# Fitting a minibinder to an HD/PDEase surface

An arginine sits on a helix of our target, an HD/PDEase domain-containing protein from Planctomycetota, with a leucine, a methionine and acidic residues nearby. Like any arginine, it presents a partner with mixed chemistry: a long hydrocarbon stem and a positively charged tip.

The target sequence: MEYDRLRKEIAFAAARLLACRQCSTYPQARWTAARAITRSHLPPEALPTDLEIRMALDQQVAADSRLHAADQTRPDQRWQYFLSLLLPLEKVVQDRDSHPEGDVLYHSLQVFELARERCPWDEDLLLAALLHDVGKGIDPRDHVNTGLAVLRGRVSERVLWLIENHGLAQRVLDGTAGARARRRLGTADDAESLDLLAACDREGRLPGRKVCSPEDALRFLQDLESENSD

The starting binder, a helical minibinder of 75 residues: MSEDERDEERLRRLRRALLESRPEDFPEAARELEEAGQRHIERLRAAGDDERADDVVDGVVALIAIQANVLAAEQ

Predicted starting complex, target first:
Amino acid sequence: MEYDRLRKEIAFAAARLLACRQCSTYPQARWTAARAITRSHLPPEALPTDLEIRMALDQQVAADSRLHAADQTRPDQRWQYFLSLLLPLEKVVQDRDSHPEGDVLYHSLQVFELARERCPWDEDLLLAALLHDVGKGIDPRDHVNTGLAVLRGRVSERVLWLIENHGLAQRVLDGTAGARARRRLGTADDAESLDLLAACDREGRLPGRKVCSPEDALRFLQDLESENSD
Amino acid sequence: MSEDERDEERLRRLRRALLESRPEDFPEAARELEEAGQRHIERLRAAGDDERADDVVDGVVALIAIQANVLAAEQ
């Protein structure tokens, strides 16, 4: 109570410093914001936690997004949910040797576009391509299971199967999977789609390639769903 | 089991509980995840593992926002 207003003020200022890239870490942003607001010594309970700073950053980004979307039709709930899974991926950077393209969102959009070039009619394959890494924004150390958990009930069982097996399919393409795994995936009913997803996932790693926005990808999928329902 | 491994297992359990929460359970599930997340973040920063700490920060906030949106839409 005594420090609640001050702690929120520091969190908001720290979030602004991170958003404009004047600071690159939560501790740096916290200290810089605190010193800008007061010269007095602050006890630990007067300083925002990393989680409080990150929540302030999300509120700031959400407000900016609503201003930019004011001239557009509102997305339906399904599209909004998938967008909420995708946007955090922009901040997830991967190993530069295996992912020279950079962040996970950019990678996901490349995979989506490659899959769309080959199978523009296949909504499930395109959803799998776009969403296969969403768990990396929540728990990168267990990203497949986390992704399946947030997608279950929101996509078909076919999409879930493709995402669940895409890692093993990559190992088959790379030659690091055993013969038993190759045979199992090669004889699966949807083996052709899985092979295509794995190929797109491997190829979707080009630095500097132009990609559509996540909003445009989801709009394409929403339009495709409408066409399928007549 | 190391403290790090205990924290990771606790976080995985609390994430699943949050995703399965009903509207009446969500505030407590979110608070428990925040508290466990904050302890793990502080431990990681004290050990100098700022990259993992940032991952935990981002993941906790993302998941809470995701589930809040799910529950609001189901009202």
């Amino acid at each position: 109570m005594e420090y609640d207003r001050l702690r929120k003020e520091i969190a908001f200022a720290a979030a602004r410093l991170l958003a404009c890239r004047q600071c690159s870490t939560y501790p740096q942003a916290r200290w810089t914001a605190a010193r800008a607001i007061t010269r007095s010594h602050l006890p630990p309970e007067a300083l925002p936690t990393d989680l409080e700073i990150r929540m302030a950053l999300d509120q700031q980004v959400a407000a900016d997004s609503r201003l930019h979307a004011a001239d557009q039709t509102r997305p339906d709930q399904r599209w909004q949910y998938f967008l909420s899974l995708l946007l955090p991926l922009e901040k997830v950077v991967q190993d530069r040797d295996s992912h020279p393209e950079g962040d996970v969102l950019y990678h996901s959009l490349q995979v989506f576009e490659l899959a769309r070039e080959r199978c523009p009619w296949d909504e499930d394959l395109l959803l799998a391509a776009l969403l296969h890494d969403v768990g990396k924004g929540i728990d990168p150390r267990d990203h497949v299971n986390t992704g399946l958990a947030v997608l279950r009930g929101r996509v078909s069982e076919r999409v879930l199967w493709l995402i669940e097996n895409h890692g093993l399919a990559q190992r088959v393409l790379d030659g690091t999977a055993g013969a038993r795994a190759r045979r199992r995936l090669g004889t699966a009913d949807d083996a052709e789609s899985l092979d295509l997803l794995a190929a797109c996932d491997r190829e979707g790693r080009l630095p500097g390639r132009k990609v559509c926005s996540p909003e445009d990808a989801l709009r394409f999928l929403q339009d495709l769903e409408s066409e399928n329902s007549d | 089991m190391s403290e790090d491994e205990r924290d990771e297992e606790r976080l995985r359990r609390l994430r699943r509980a949050l995703l399965e929460s009903r509207p009446e359970d969500f505030p407590e599930a979110a608070r428990e995840l925040e508290e466990a997340g904050q302890r793990h973040i502080e431990r990681l920063r004290a050990a100098g593992d700022d990259e993992r700490a940032d991952d935990v920060v981002d993941g906790v906030v993302a998941l809470i926002a995701i589930q809040a949106n799910v529950l609001a839409a189901e009202q």

All structures and binding effects here are computed estimates, and it would take experiments to confirm them. Each variant is built on the best design so far, called the reference. We begin with a binder that has no reliably predicted position on the target.

## The binder's first and third helices

Assuming the binder acquires tyrosine in place of Arg15, on its first helix, the complex is predicted to be less stable. The substitution trades a flexible, positive side chain for an aromatic ring. Neither design settles into a trustworthy pose, so contacts cannot explain the difference. Arg15 stays.

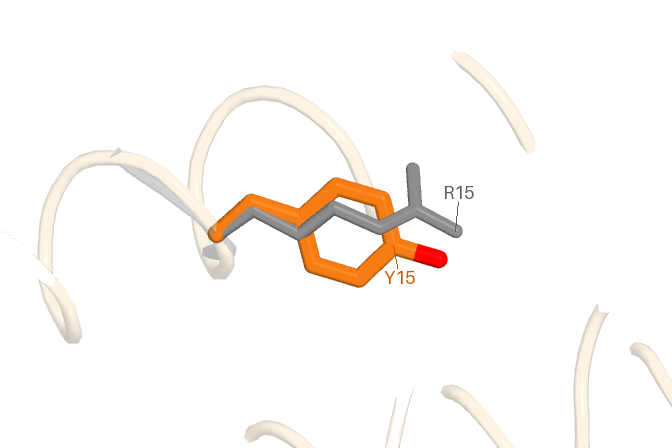
Tyrosine (orange) in place of binder Arg15 (gray), with the old binder laid onto the new pose and no target residue (blue in other close-ups) near enough to draw. These views use one predicted model apiece and draw its polar contacts as dashes; a bond that most other predictions lack is treated as absent in the text.

The binder carrying asparagine in place of Asp58, on its third helix, far outperforms the reference in predicted binding. It now takes up a well-defined position, with Asn58 hydrogen bonding to the target's Arg54. Asparagine is about the size of aspartate, but neutral. An acid might seem the natural partner for arginine, yet the target's Asp50 and Asp58 lie along the same helix, and an amide may accept the hydrogen bond without being repelled by them. This variant becomes the reference.

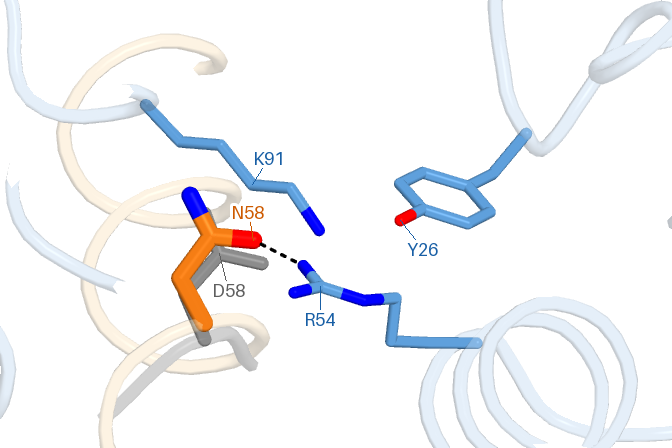
Asparagine in place of binder Asp58, with target Tyr26, Arg54 and Lys91.

Histidine in place of Arg12, on the first helix, brings a large predicted loss in complex formation. The arginine only brushes Asp139 and Asp142 on a target loop, and histidine retains just the faint contact with Asp142. Such light contacts hardly account for the size of the loss, though a long, positive side chain may attract this acidic loop from a distance. Arg12 is kept.

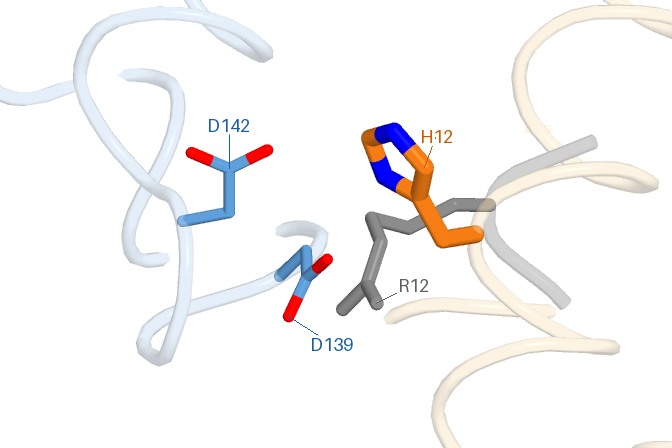
Histidine in place of binder Arg12, with target Asp139 and Asp142.

The variant with glutamate in place of Arg15 is predicted to bind far less tightly than the reference. With the binder now positioned, Arg15 rests against the target's Asp139 and forms a salt bridge with it. Glutamate would set one negative charge against another, a likely reason the variant has no dependable pose. The substitution is dropped.

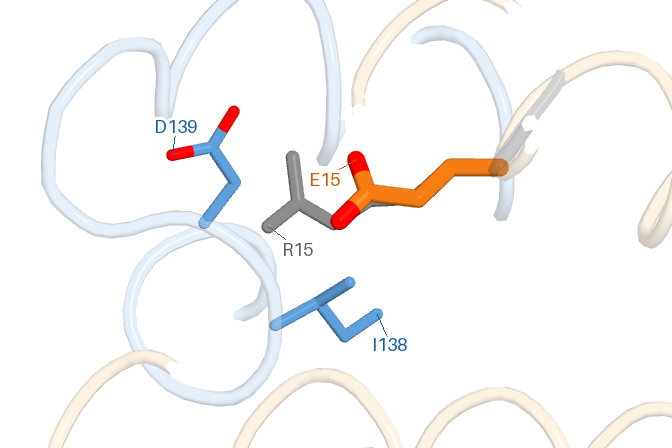
Glutamate in place of binder Arg15, laid onto the earlier design's pose, with target Ile138 and Asp139.

Phenylalanine in place of Arg15 yields a binder expected to grip the target far less firmly than the reference. Its placement again becomes uncertain. The ring brings no repelling charge, but it cannot make the salt bridge to target Asp139 either. Tyrosine, glutamate and phenylalanine all trail arginine, which suggests that positive charge matters here. Arg15 remains.

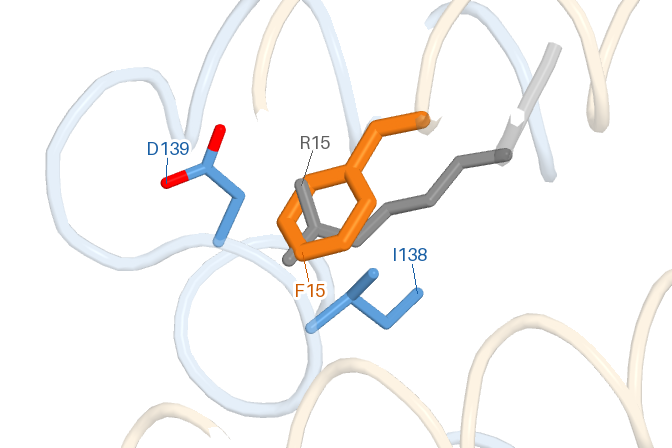
Phenylalanine in place of binder Arg15, with target Ile138 and Asp139.

## The third helix, opposite target Arg54 and Pro140

If the binder takes lysine in place of Asn58, the modelled complex is far less stable. The amide that hydrogen bonds to target Arg54 is gone, and no clear pose emerges. Lysine cannot accept that bond and would bring a positive charge toward the arginine. With both aspartate and lysine faring poorly, the position appears to suit a neutral acceptor, and Asn58 is retained.

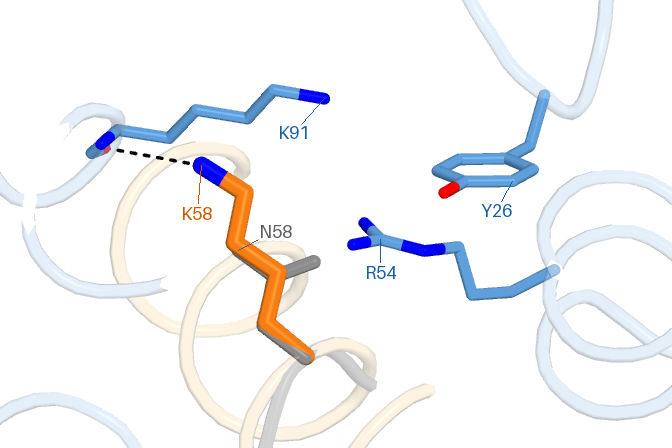
Lysine in place of binder Asn58, with target Tyr26, Arg54 and Lys91.

Carrying tyrosine in place of Asp55, the binder falls far short of the reference in computed binding. Asp55 lies against the target's loop residue Pro140, whereas the tyrosine variant cannot be placed with confidence. A bulky, rigid ring may simply not fit beside this loop. The reference is unchanged.

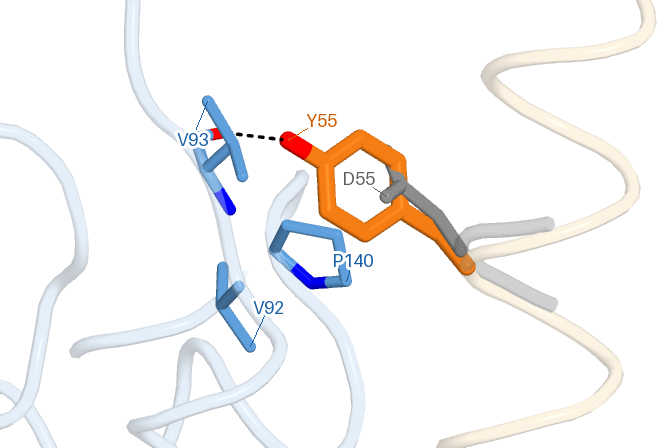
Tyrosine in place of binder Asp55, with target Val92, Val93 and Pro140.

For alanine in place of the binder's Val61, the predicted consequence for complex formation is a gain. Valine presses against target Arg54 and Met55, while alanine only grazes target Leu51, Arg54 and Asp58. Less contact can be helpful: removing a branched side chain may relieve crowding around the arginine, and alanine also favors a helix more than valine does. Ala61 joins Asn58 in the reference.

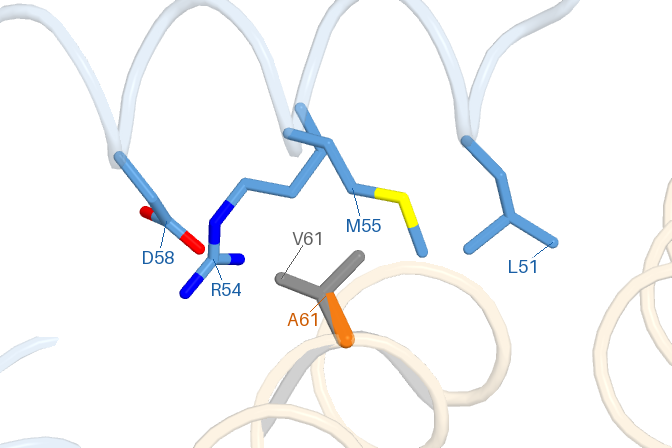
Alanine in place of binder Val61, with target Leu51, Arg54, Met55 and Asp58.

## Around target Leu51, Arg141 and Ile138

With tyrosine in place of Gly37, on the binder's second helix, the complex is expected to hold together far less tightly. Glycine makes only glancing contact with target Leu51, and the tyrosine variant has no settled pose. There is probably too little room for a ring where the reference has no side chain at all. Gly37 stays.

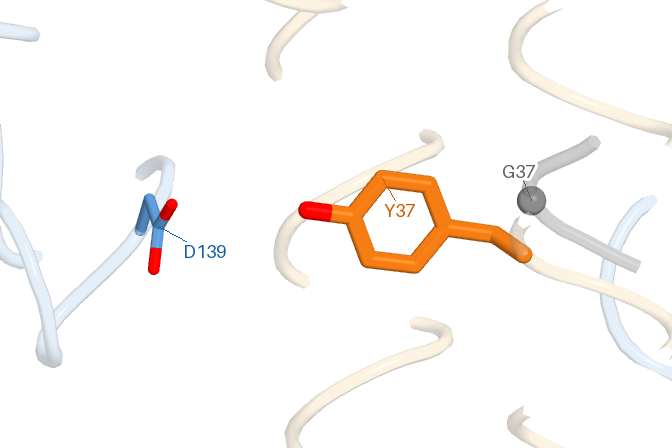
Tyrosine in place of binder Gly37, with target Asp139.

Asparagine in place of Arg52, on the third helix, gives a binder with a weaker predicted grip than the reference. Arg52 leans on target Arg141 despite their shared positive charge, and the shorter asparagine scarcely reaches it. A like-charge approach between binder Glu8 and target Asp139 also disappears. Relieving these repulsions ought to help, so the long side chain's packing may be worth more than they cost. Arg52 is kept.

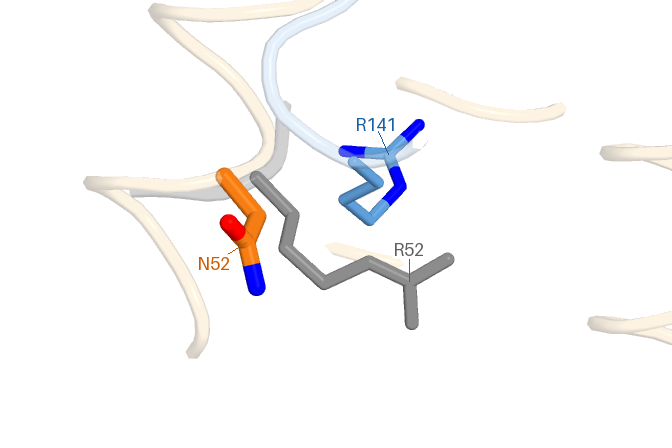
Asparagine in place of binder Arg52, with target Arg141.

Given phenylalanine in place of Leu63, also on the third helix, the binder is predicted to form a far less stable complex. Leucine nestles against target Ile138, a natural pairing of aliphatic side chains. With phenylalanine the binder loses its defined position. Both residues are hydrophobic, so size or shape is the likelier problem, and Leu63 remains.

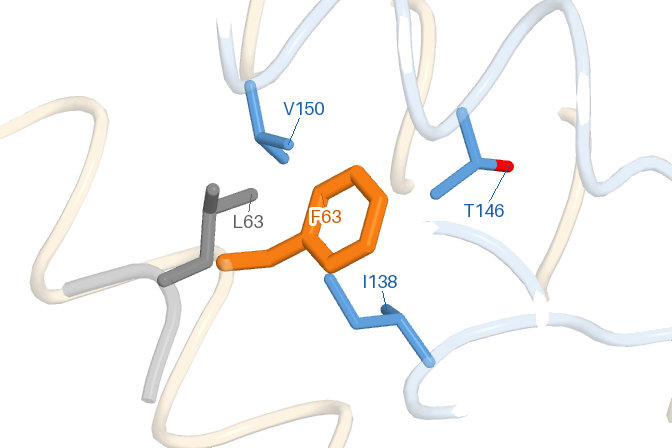
Phenylalanine in place of binder Leu63, with target Ile138, Thr146 and Val150.

The binder bearing tyrosine in place of Leu33, on its second helix, outperforms the reference in modelled binding. Leucine has no consistent contact with the target, but tyrosine just reaches target Ile138. The binder's Arg15 now packs against that isoleucine too, so part of the benefit may be indirect. Tyr33 is carried forward.

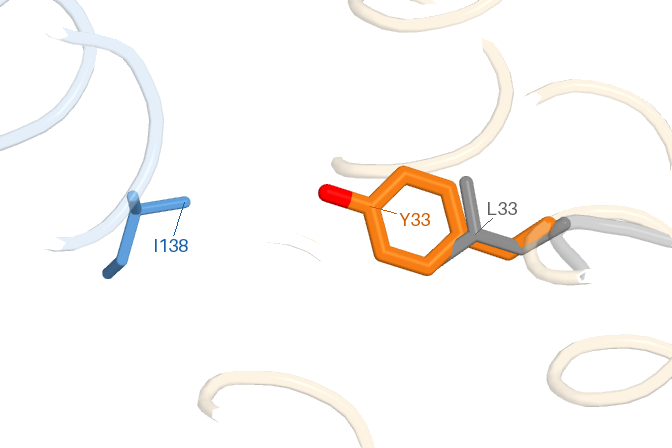
Tyrosine in place of binder Leu33, with target Ile138.

## Across the site, from target Met55 to Gly137

Tyrosine in place of Ile64, on the third helix, means a large computed loss for complex formation. Isoleucine only skims target Met55, while tyrosine packs against it. Meanwhile, the binder's Glu34 loses its packing on target Leu51. The ring may win its local contact by pushing the second helix out of position. Ile64 is retained.

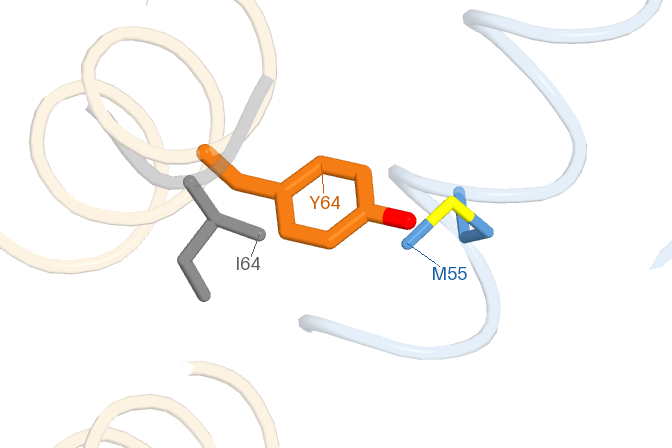
Tyrosine in place of binder Ile64, with target Met55.

The variant combining glutamine in place of Asp55 with asparagine in place of Ala62, both on the third helix, is predicted to bind more tightly than the reference. Gln55 rests on target Pro140, as aspartate does. Asn62 preserves alanine's packing against target Pro88 and adds hydrogen bonds to target Arg54 and the backbone of target Gly137. The binder's Arg52 also gains a salt bridge with target Asp139.

An amide can both donate and accept hydrogen bonds, which may suit it to linking these separate stretches of the target. Neither substitution is tried alone, however, so the credit belongs to the pair. Both enter the reference.

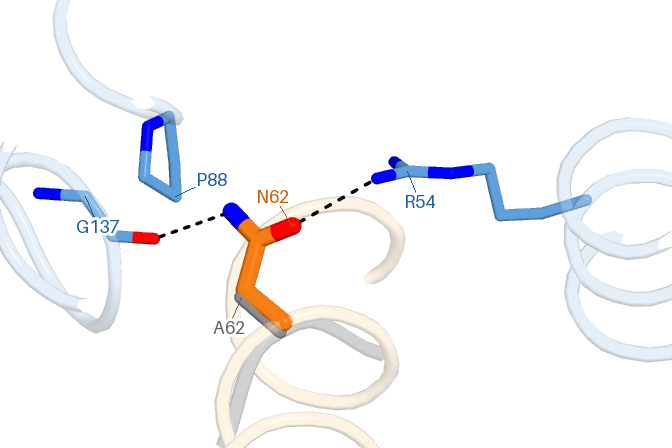
Asparagine in place of binder Ala62, with target Arg54, Pro88 and Gly137.

Histidine in place of Glu34, on the second helix, yields a binder expected to grip about as firmly as the reference. Glutamate lies against target Leu51 and Met55, and histidine keeps only the Leu51 contact. This suggests that the negative charge is not essential here. With no clear gain, Glu34 stays.

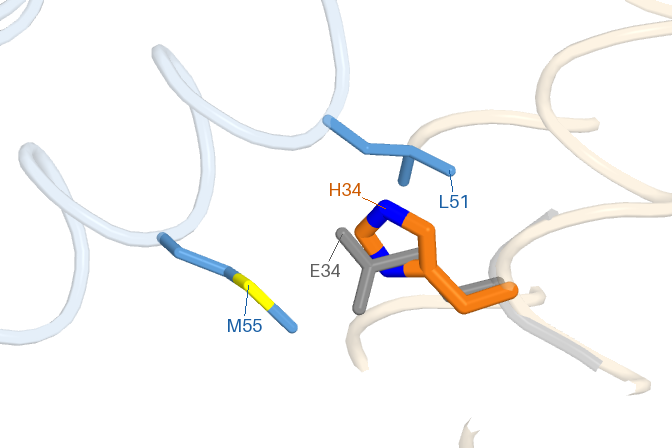
Histidine in place of binder Glu34, with target Leu51 and Met55.

## The whole interface

The best design carries Tyr33, Gln55, Asn58, Ala61 and Asn62. It is predicted to bind far better than the starting binder, and its interface is modelled with confidence.

Its sequence: MSEDERDEERLRRLRRALLESRPEDFPEAAREYEEAGQRHIERLRAAGDDERADQVVNGVANLIAIQANVLAAEQ

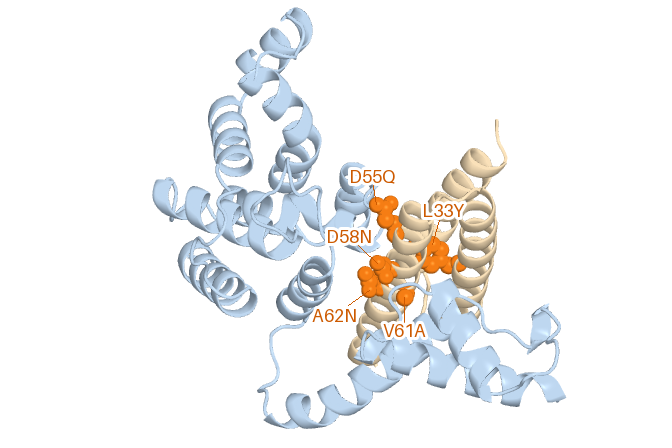
The final complex, with the target in pale blue, the binder in pale orange and the side chains that differ from the start as orange spheres.

Around target Arg54, the predictions favor compact, neutral side chains on the binder: a hydrogen-bonding asparagine at 58 and a small alanine at 61. They also favor asparagine at 62 together with glutamine at 55, which sits on target Pro140. Toward the target loop carrying Asp139, they favor keeping the binder's arginines at 12, 15 and 52, the latter two forming salt bridges with that aspartate.

At target Ile138, the preferred binder residues are leucine at 63 and a lightly touching tyrosine at 33. Other modelled contacts go untested by substitution: binder Ile41 and Val60 cover target Leu51, binder Ile66 and Val70 meet target Tyr81, and binder Arg45 pairs with target Asp50.

The predictions argue against either charge at binder position 58, against giving up the loop-facing arginines, and against large aromatic rings at 15, 37, 55, 63 and 64. They favor a binder that meets the target's arginine with amides, faces its acidic loop with long positive side chains, and avoids extra aromatic bulk where the surfaces already touch.